Client: The target is enamine/imine deaminase: MSRTLSTENAPAAIGPYVQGVDLGSMIITSGQIPVDPKTGDVPEDVAAQARQSLENVKAIVESAGLKVGDIVKTTVFVKDLNDFATVNAAYEAFFTEHKATFPARSCVEVARLPKDVKIEIEAIAVRR

The starting nanobody is: EVQLVESGGGLVQAGGSLRLSCVASGITVEDRFLAWYRQPPGNERDWVATIYKEVTTYADSVKGRFTVSRDNAKNTLYLQMNSLEPEDTATYYCWDYTSKIWGQGTLVTVSS

Folding the sequences together gives this model.
Amino acid sequence: MSRTLSTENAPAAIGPYVQGVDLGSMIITSGQIPVDPKTGDVPEDVAAQARQSLENVKAIVESAGLKVGDIVKTTVFVKDLNDFATVNAAYEAFFTEHKATFPARSCVEVARLPKDVKIEIEAIAVRR
Amino acid sequence: EVQLVESGGGLVQAGGSLRLSCVASGITVEDRFLAWYRQPPGNERDWVATIYKEVTTYADSVKGRFTVSRDNAKNTLYLQMNSLEPEDTATYYCWDYTSKIWGQGTLVTVSS
């Protein structure tokens, strides 16, 4: 009963994964690196990268008919935890601007991310 | 109808200082996620600084020389640029991450 999510408003899946999976009562996104789906560019600064990853997550969630406010869990992978305050600022601004409550969150430092980006974000949303 | 209007650019000698302003309308700067970018002649836009609430961050190339701030009463974002170098020559833009709106830019030229 699972369905593949696919939208042109997020980076295309270019490997053995899908943008997201809709399980009916919940959806799970793939980890979103901060590639702009229209230009293919990755912004240099971590604040813009955090925003772009969240916009890509949002696009996948919306393709299932849900909204940012339906996100209940995120996992934030960062290259360098010294960026945590900046990542937090972008993250807080994003959910606040969508009038959403904050989801549960994990944030961890990783050795390396695809394309050497500074951040990757995945999410779980629930259908109500 | 978000508008960002930059001003304060001009010609300045190396080692000098300049203060840029970005007056906003259609948004309130107090709790907005805002940034300064710059575009050197013939190059892409580069990130300069970001501000949200009490958090500011800076590109390595400007750290210690530039300061971003805001005046909520005037709904204005500032960039104080000290110890200017010829490499700082660029058109400077303010950016609103939420609306994805740029200002028109203000040109800064740093001469030797």

Consultant: All structures and binding outcomes here are computed predictions, not measurements.

Client: Numbering each chain sequentially, the first trial changes the binder's F to G at position 33 and Y to T at position 97. Does that gain affinity?

Consultant: No, predicted affinity falls. F33 in CDR1 lies against the target's A47, A90 and A93, while Y97 in CDR3 hydrogen-bonds to target D45 and touches A48. The variant has no reliable placement, perhaps because the smaller residues leave these alanines uncovered.

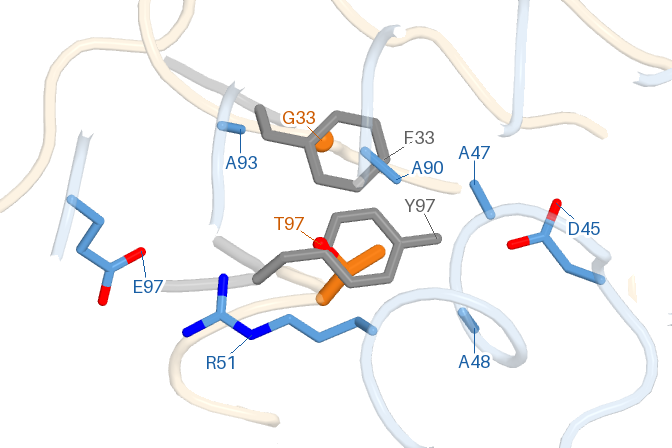
F to G at position 33 and Y to T at position 97 near target D45, A47 and A90, with old side chains gray, new ones orange and target residues blue. Only one of the repeated predictions is pictured each time, with dashes for its possible hydrogen bonds; the description keeps to bonds found in a majority of the models.

Client: Against the running best, does T to A at position 57 with T to S at position 98 improve binding?

Consultant: Yes, predicted binding improves, and both edits are kept. A57 in CDR2 still touches target T86, and S98 retains the hydrogen bond to target E97 without threonine's packing. The binder's framework W47 adds a backbone hydrogen bond to target E44, so the smaller side chains may let the nanobody settle differently.

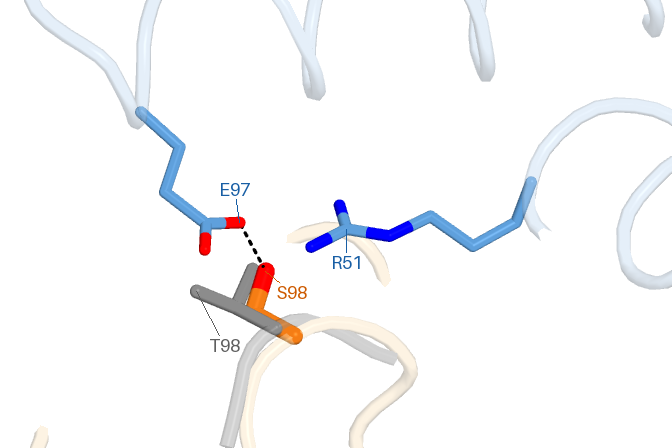
T to S at position 98, beside target R51 and E97.

Client: Tell me whether V to P at position 55, Y to D at position 97 and S to T at position 98 leave binding better or worse.

Consultant: Far worse in the prediction, with no dependable binding arrangement. Beforehand, binder V55 touches target A85 and A89, while Y97 and S98 hydrogen-bond to target D45 and E97. Aspartate may repel D45 and proline may distort CDR2, but the effects cannot be separated.

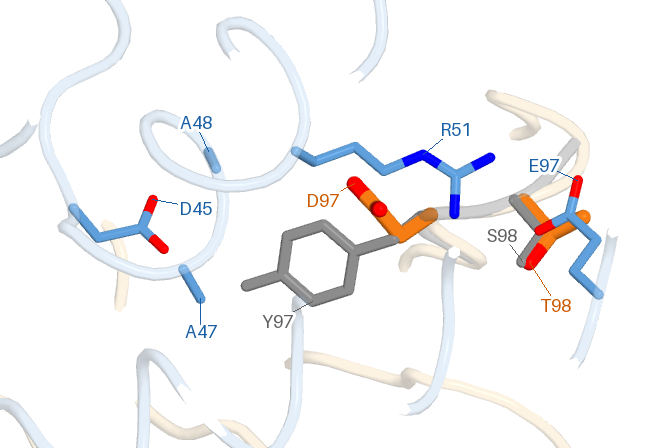
Y to D at position 97 and S to T at position 98, overlaid on the earlier pose near target D45 and E97.

Client: Label this trial gain, loss or neutral: F to L at position 33, A to F at position 57 and S to T at position 99.

Consultant: A large predicted gain, and all three carry forward. L33 keeps only target A90, but F57 spreads across target A85, T86 and A89, as binder V55 loses its contacts. T99, like the serine, makes no lasting contact, and binder K100 gains a hydrogen bond to target Q52. Covering the helix with a ring may help, though no edit is isolated.

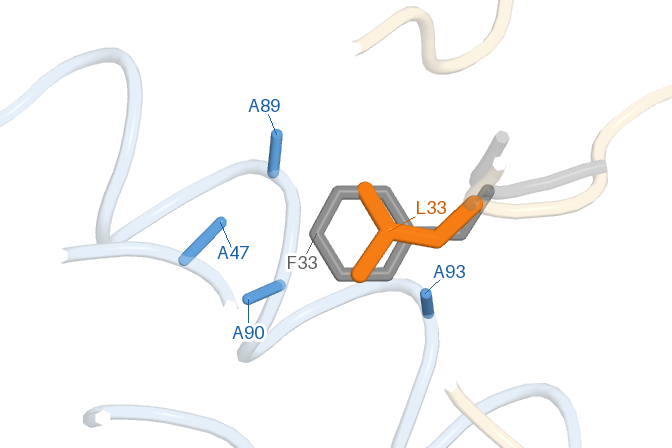
F to L at position 33, facing target A47, A89, A90 and A93.

Client: Is E to S at position 54 a gain-of-affinity edit?

Consultant: No, predicted affinity is about unchanged, and E54 stays. Neither side chain steadily engages the target from this CDR2 position.

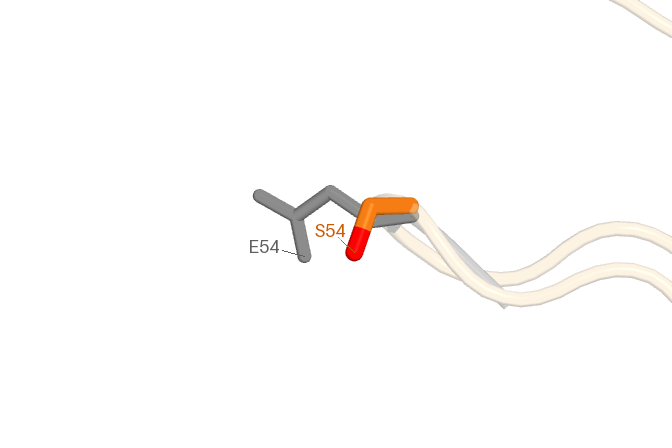
E to S at position 54, with no target residue close enough to draw.

Client: Compared with the running best, does K to N at position 53 improve binding?

Consultant: No, modelled binding declines sharply. K53 in CDR2 forms a salt bridge with target E92. Asparagine is shorter and uncharged, and the variant finds no convincing fit, suggesting that this charge pair is an anchor.

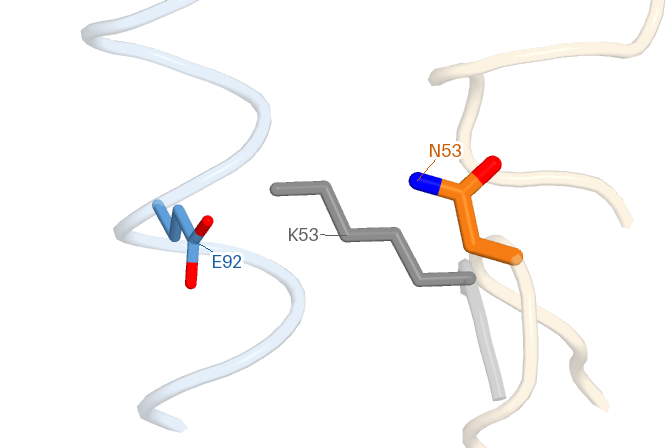
K to N at position 53, overlaid on the earlier pose beside target E92.

Client: Does T to W at position 50 leave binding better or worse?

Consultant: Much worse, as computed. T50 in CDR2 only grazes target D45 and A47, and the tryptophan variant cannot be placed reliably. There is probably too little room for so large a ring.

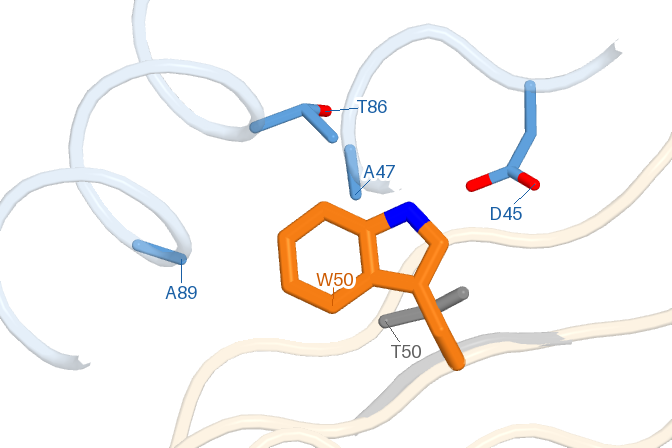
T to W at position 50, overlaid on the earlier pose near target D45, A47, T86 and A89.

Client: Is L to Y at position 33 with S to D at position 98 a gain, a loss or neutral?

Consultant: A large predicted loss, with no settled complex. Binder L33 rests on target A90, and S98 hydrogen-bonds to target E97. Aspartate would bring like charges together, and tyrosine may bury a hydroxyl among alanines; either could be responsible.

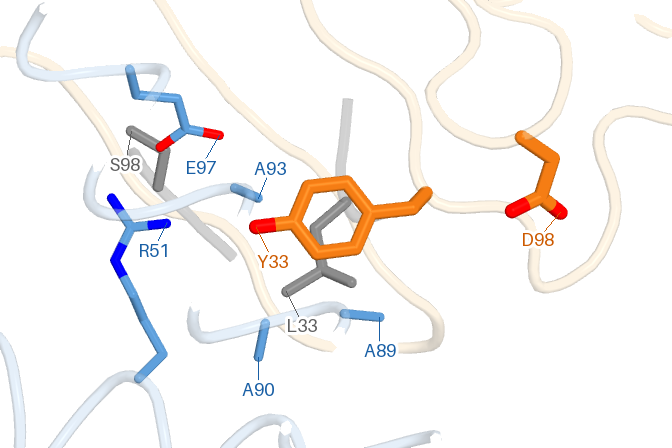
L to Y at position 33 and S to D at position 98, near target A90 and E97.

Client: Do Y to R at position 52 and S to L at position 98 raise affinity?

Consultant: No, they greatly reduce predicted affinity and leave the pose uncertain. Y52 in CDR2 lies across target A89, E92 and A93, a surface that flexible arginine may cover poorly despite its favorable charge. Leucine also cannot supply the serine's hydrogen bond to target E97.

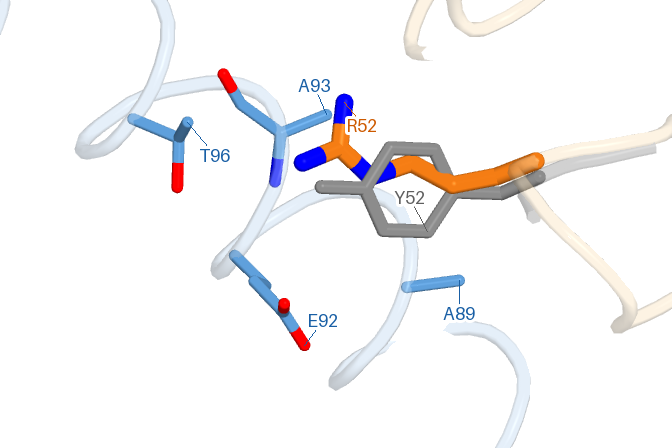
Y to R at position 52, overlaid on the earlier pose near target A89, E92 and A93.

Client: Does V to S at position 55 improve binding over the running best?

Consultant: Yes, predicted binding improves, and S55 is kept. Neither residue holds a steady contact with the target here, so the contacts do not explain the gain.

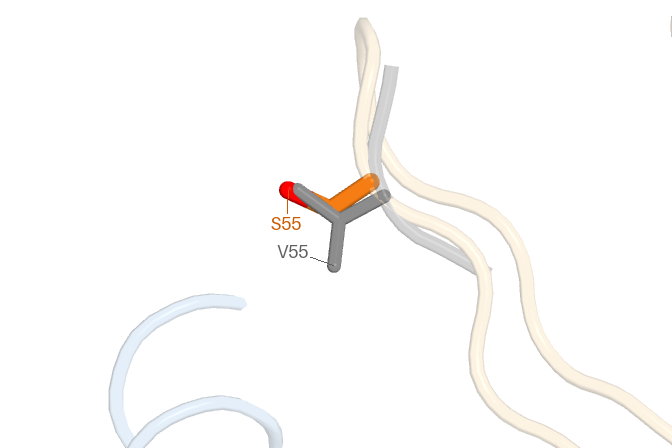
V to S at position 55, with no target residue near enough to show.

Client: Tell me whether Y to F at position 97 with S to T at position 98 binds better or worse.

Consultant: Far worse, by prediction, with no trustworthy placement. In the running best, Y97 hydrogen-bonds to target D45 and presses against D45, A47 and A48, while S98 bonds to target R51 and E97. Losing the tyrosine hydroxyl is a plausible cause, since the starting design accommodates T98, but the edits come together.

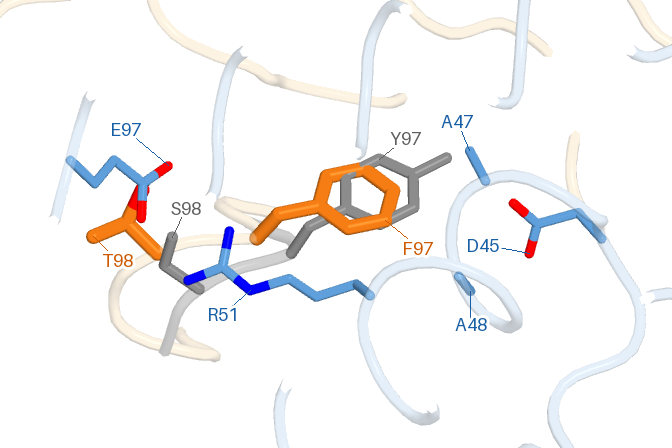
Y to F at position 97 and S to T at position 98, near target D45, R51 and E97.

Client: Label Y to L at position 97 as gain, loss or neutral.

Consultant: A large computed loss. Leucine still touches target A47 and A48 but gives up D45, including the hydrogen bond, and binder L33 loses target A89. Nonpolar contact alone appears insufficient at this position.

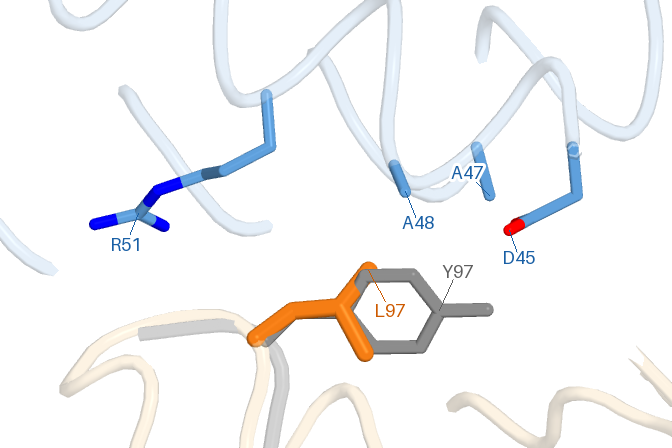
Y to L at position 97, beside target D45, A47 and A48.

Client: Is L to I at position 33 a gain-of-affinity edit?

Consultant: No, predicted affinity drops steeply. L33 sits against target A89 and A90, whereas the isoleucine variant has no clear docking position. The two are the same size, so branching next to the backbone may be the problem.

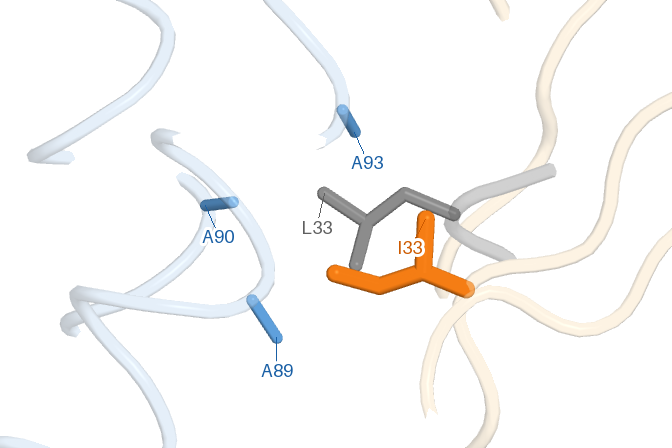
L to I at position 33, facing target A89, A90 and A93.

Client: Against the running best, do S to I at position 55 and F to D at position 57 improve binding?

Consultant: Yes, modelled binding improves, and both carry forward. Unlike serine, I55 reaches target A85 and A89, which F57 previously covers. D57 keeps contact with target T86 and adds a hydrogen bond to it, despite the like charge of target D83 nearby. Binder Y52 gains a hydrogen bond to target E92, and binder W47 leans on target E44. The two edited positions seem to divide the nonpolar and polar work between them.

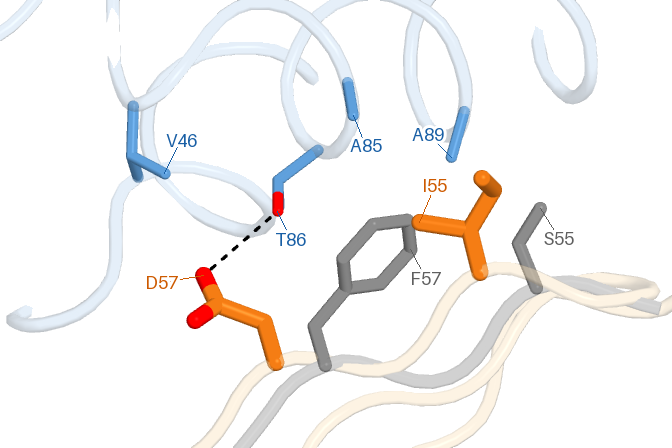
S to I at position 55 and F to D at position 57, near target A85, T86 and A89.

Client: Does S to G at position 98 leave binding better or worse?

Consultant: Neither; predicted binding looks about equal, so S98 stays. Glycine gives up the hydrogen bond to target E97 and only brushes it and R51. Binder K100 loses a salt bridge to target E55, but binder R32 gains one to target E97, which may compensate.

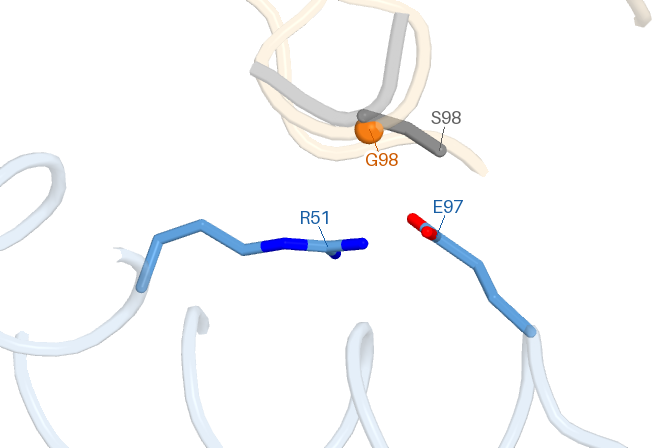
S to G at position 98, beside target R51 and E97.

Client: Label L to I at position 33 with T to P at position 50: gain, loss or neutral?

Consultant: A large predicted loss. I33 adds target A93 to A89 and A90, while P50 loses threonine's faint contacts. Binder Y97 gains packing against target D45 and S98 bonds to target R51, but W47 lets go of target E44 and D57 stops packing against target T86. The nanobody may shift unfavorably. Isoleucine already fares badly alone, so proline's share is unclear.

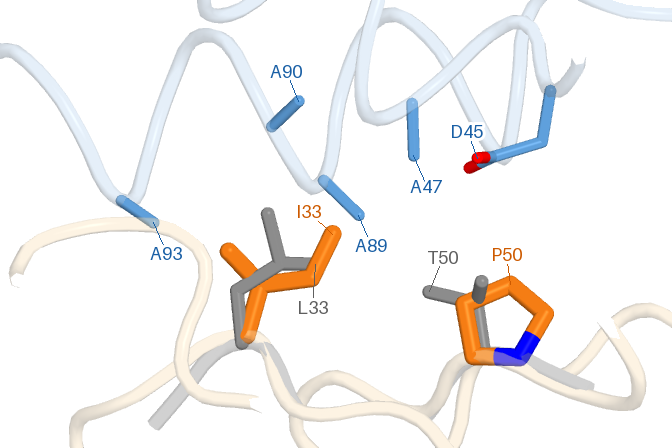
L to I at position 33 and T to P at position 50, near target D45, A47, A90 and A93.

Client: Do Y to F at position 52 and K to N at position 100 gain affinity?

Consultant: No, expected affinity is far lower, and no reliable complex emerges. The edits remove both the hydroxyl that bonds to target E92 and the CDR3 charge that pairs with target E55. Either loss, or both, could matter.

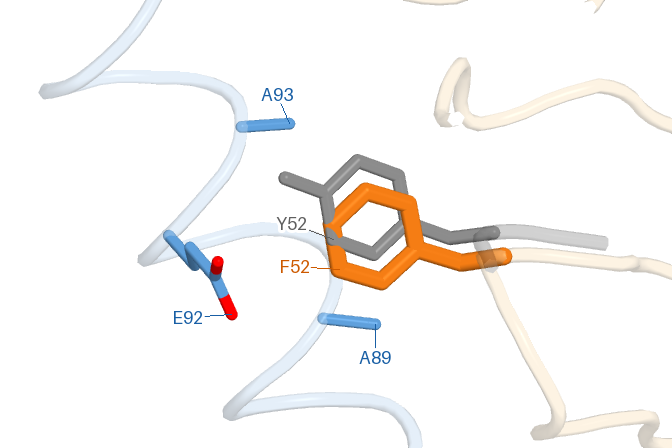
Y to F at position 52, beside target A89, E92 and A93.

Client: Compared with the running best, does Y to F at position 52 with Y to N at position 97 improve binding?

Consultant: No, predicted binding declines greatly, and the placement is unresolved. F52 again lacks the hydroxyl for target E92, and asparagine is probably too short to reach target D45 while covering A47 and A48. Phenylalanine's own cost remains unknown.

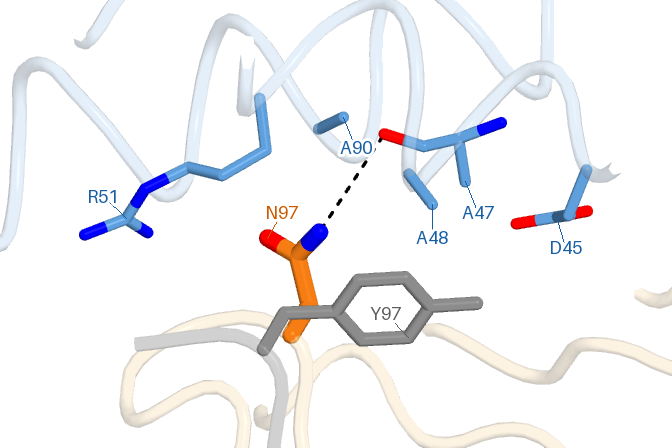
Y to N at position 97, near target D45, A47 and A48.

Client: Which design is best overall?

Consultant: The one carrying L33, I55, D57, S98 and T99, which has a confidently modelled interface and is predicted to bind far better than the start: EVQLVESGGGLVQAGGSLRLSCVASGITVEDRLLAWYRQPPGNERDWVATIYKEITDYADSVKGRFTVSRDNAKNTLYLQMNSLEPEDTATYYCWDYSTKIWGQGTLVTVSS

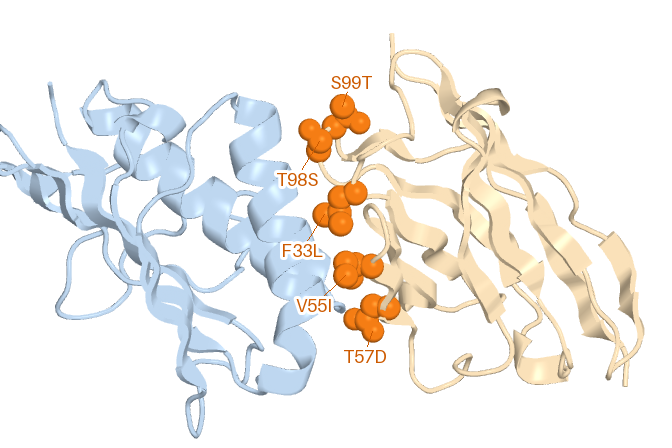
The final complex, with the target pale blue, the binder pale orange and side chains that differ from the start as orange spheres.

Client: What does this target want from a binder?

Consultant: The predictions favor nonpolar cover for its helical alanines, with polar partners for the surrounding acids. Single edits give the clearest support to the binder's Y97, which bonds to target D45 and covers A47 and A48; K53, which pairs with target E92; and L33, which fits against target A89 and A90.

Combined edits suggest keeping Y52 beside target E92, K100 beside target E55, and I55 with D57 along target A85, T86 and A89. Position 98 suits a small residue, serine or glycine. The framework's Y37 and W47 meet the target loop at E44 and D45, though no edit tests them.

The predictions disfavor tryptophan at binder position 50, isoleucine at 33, asparagine at 53 and every tested variant that replaces Y97.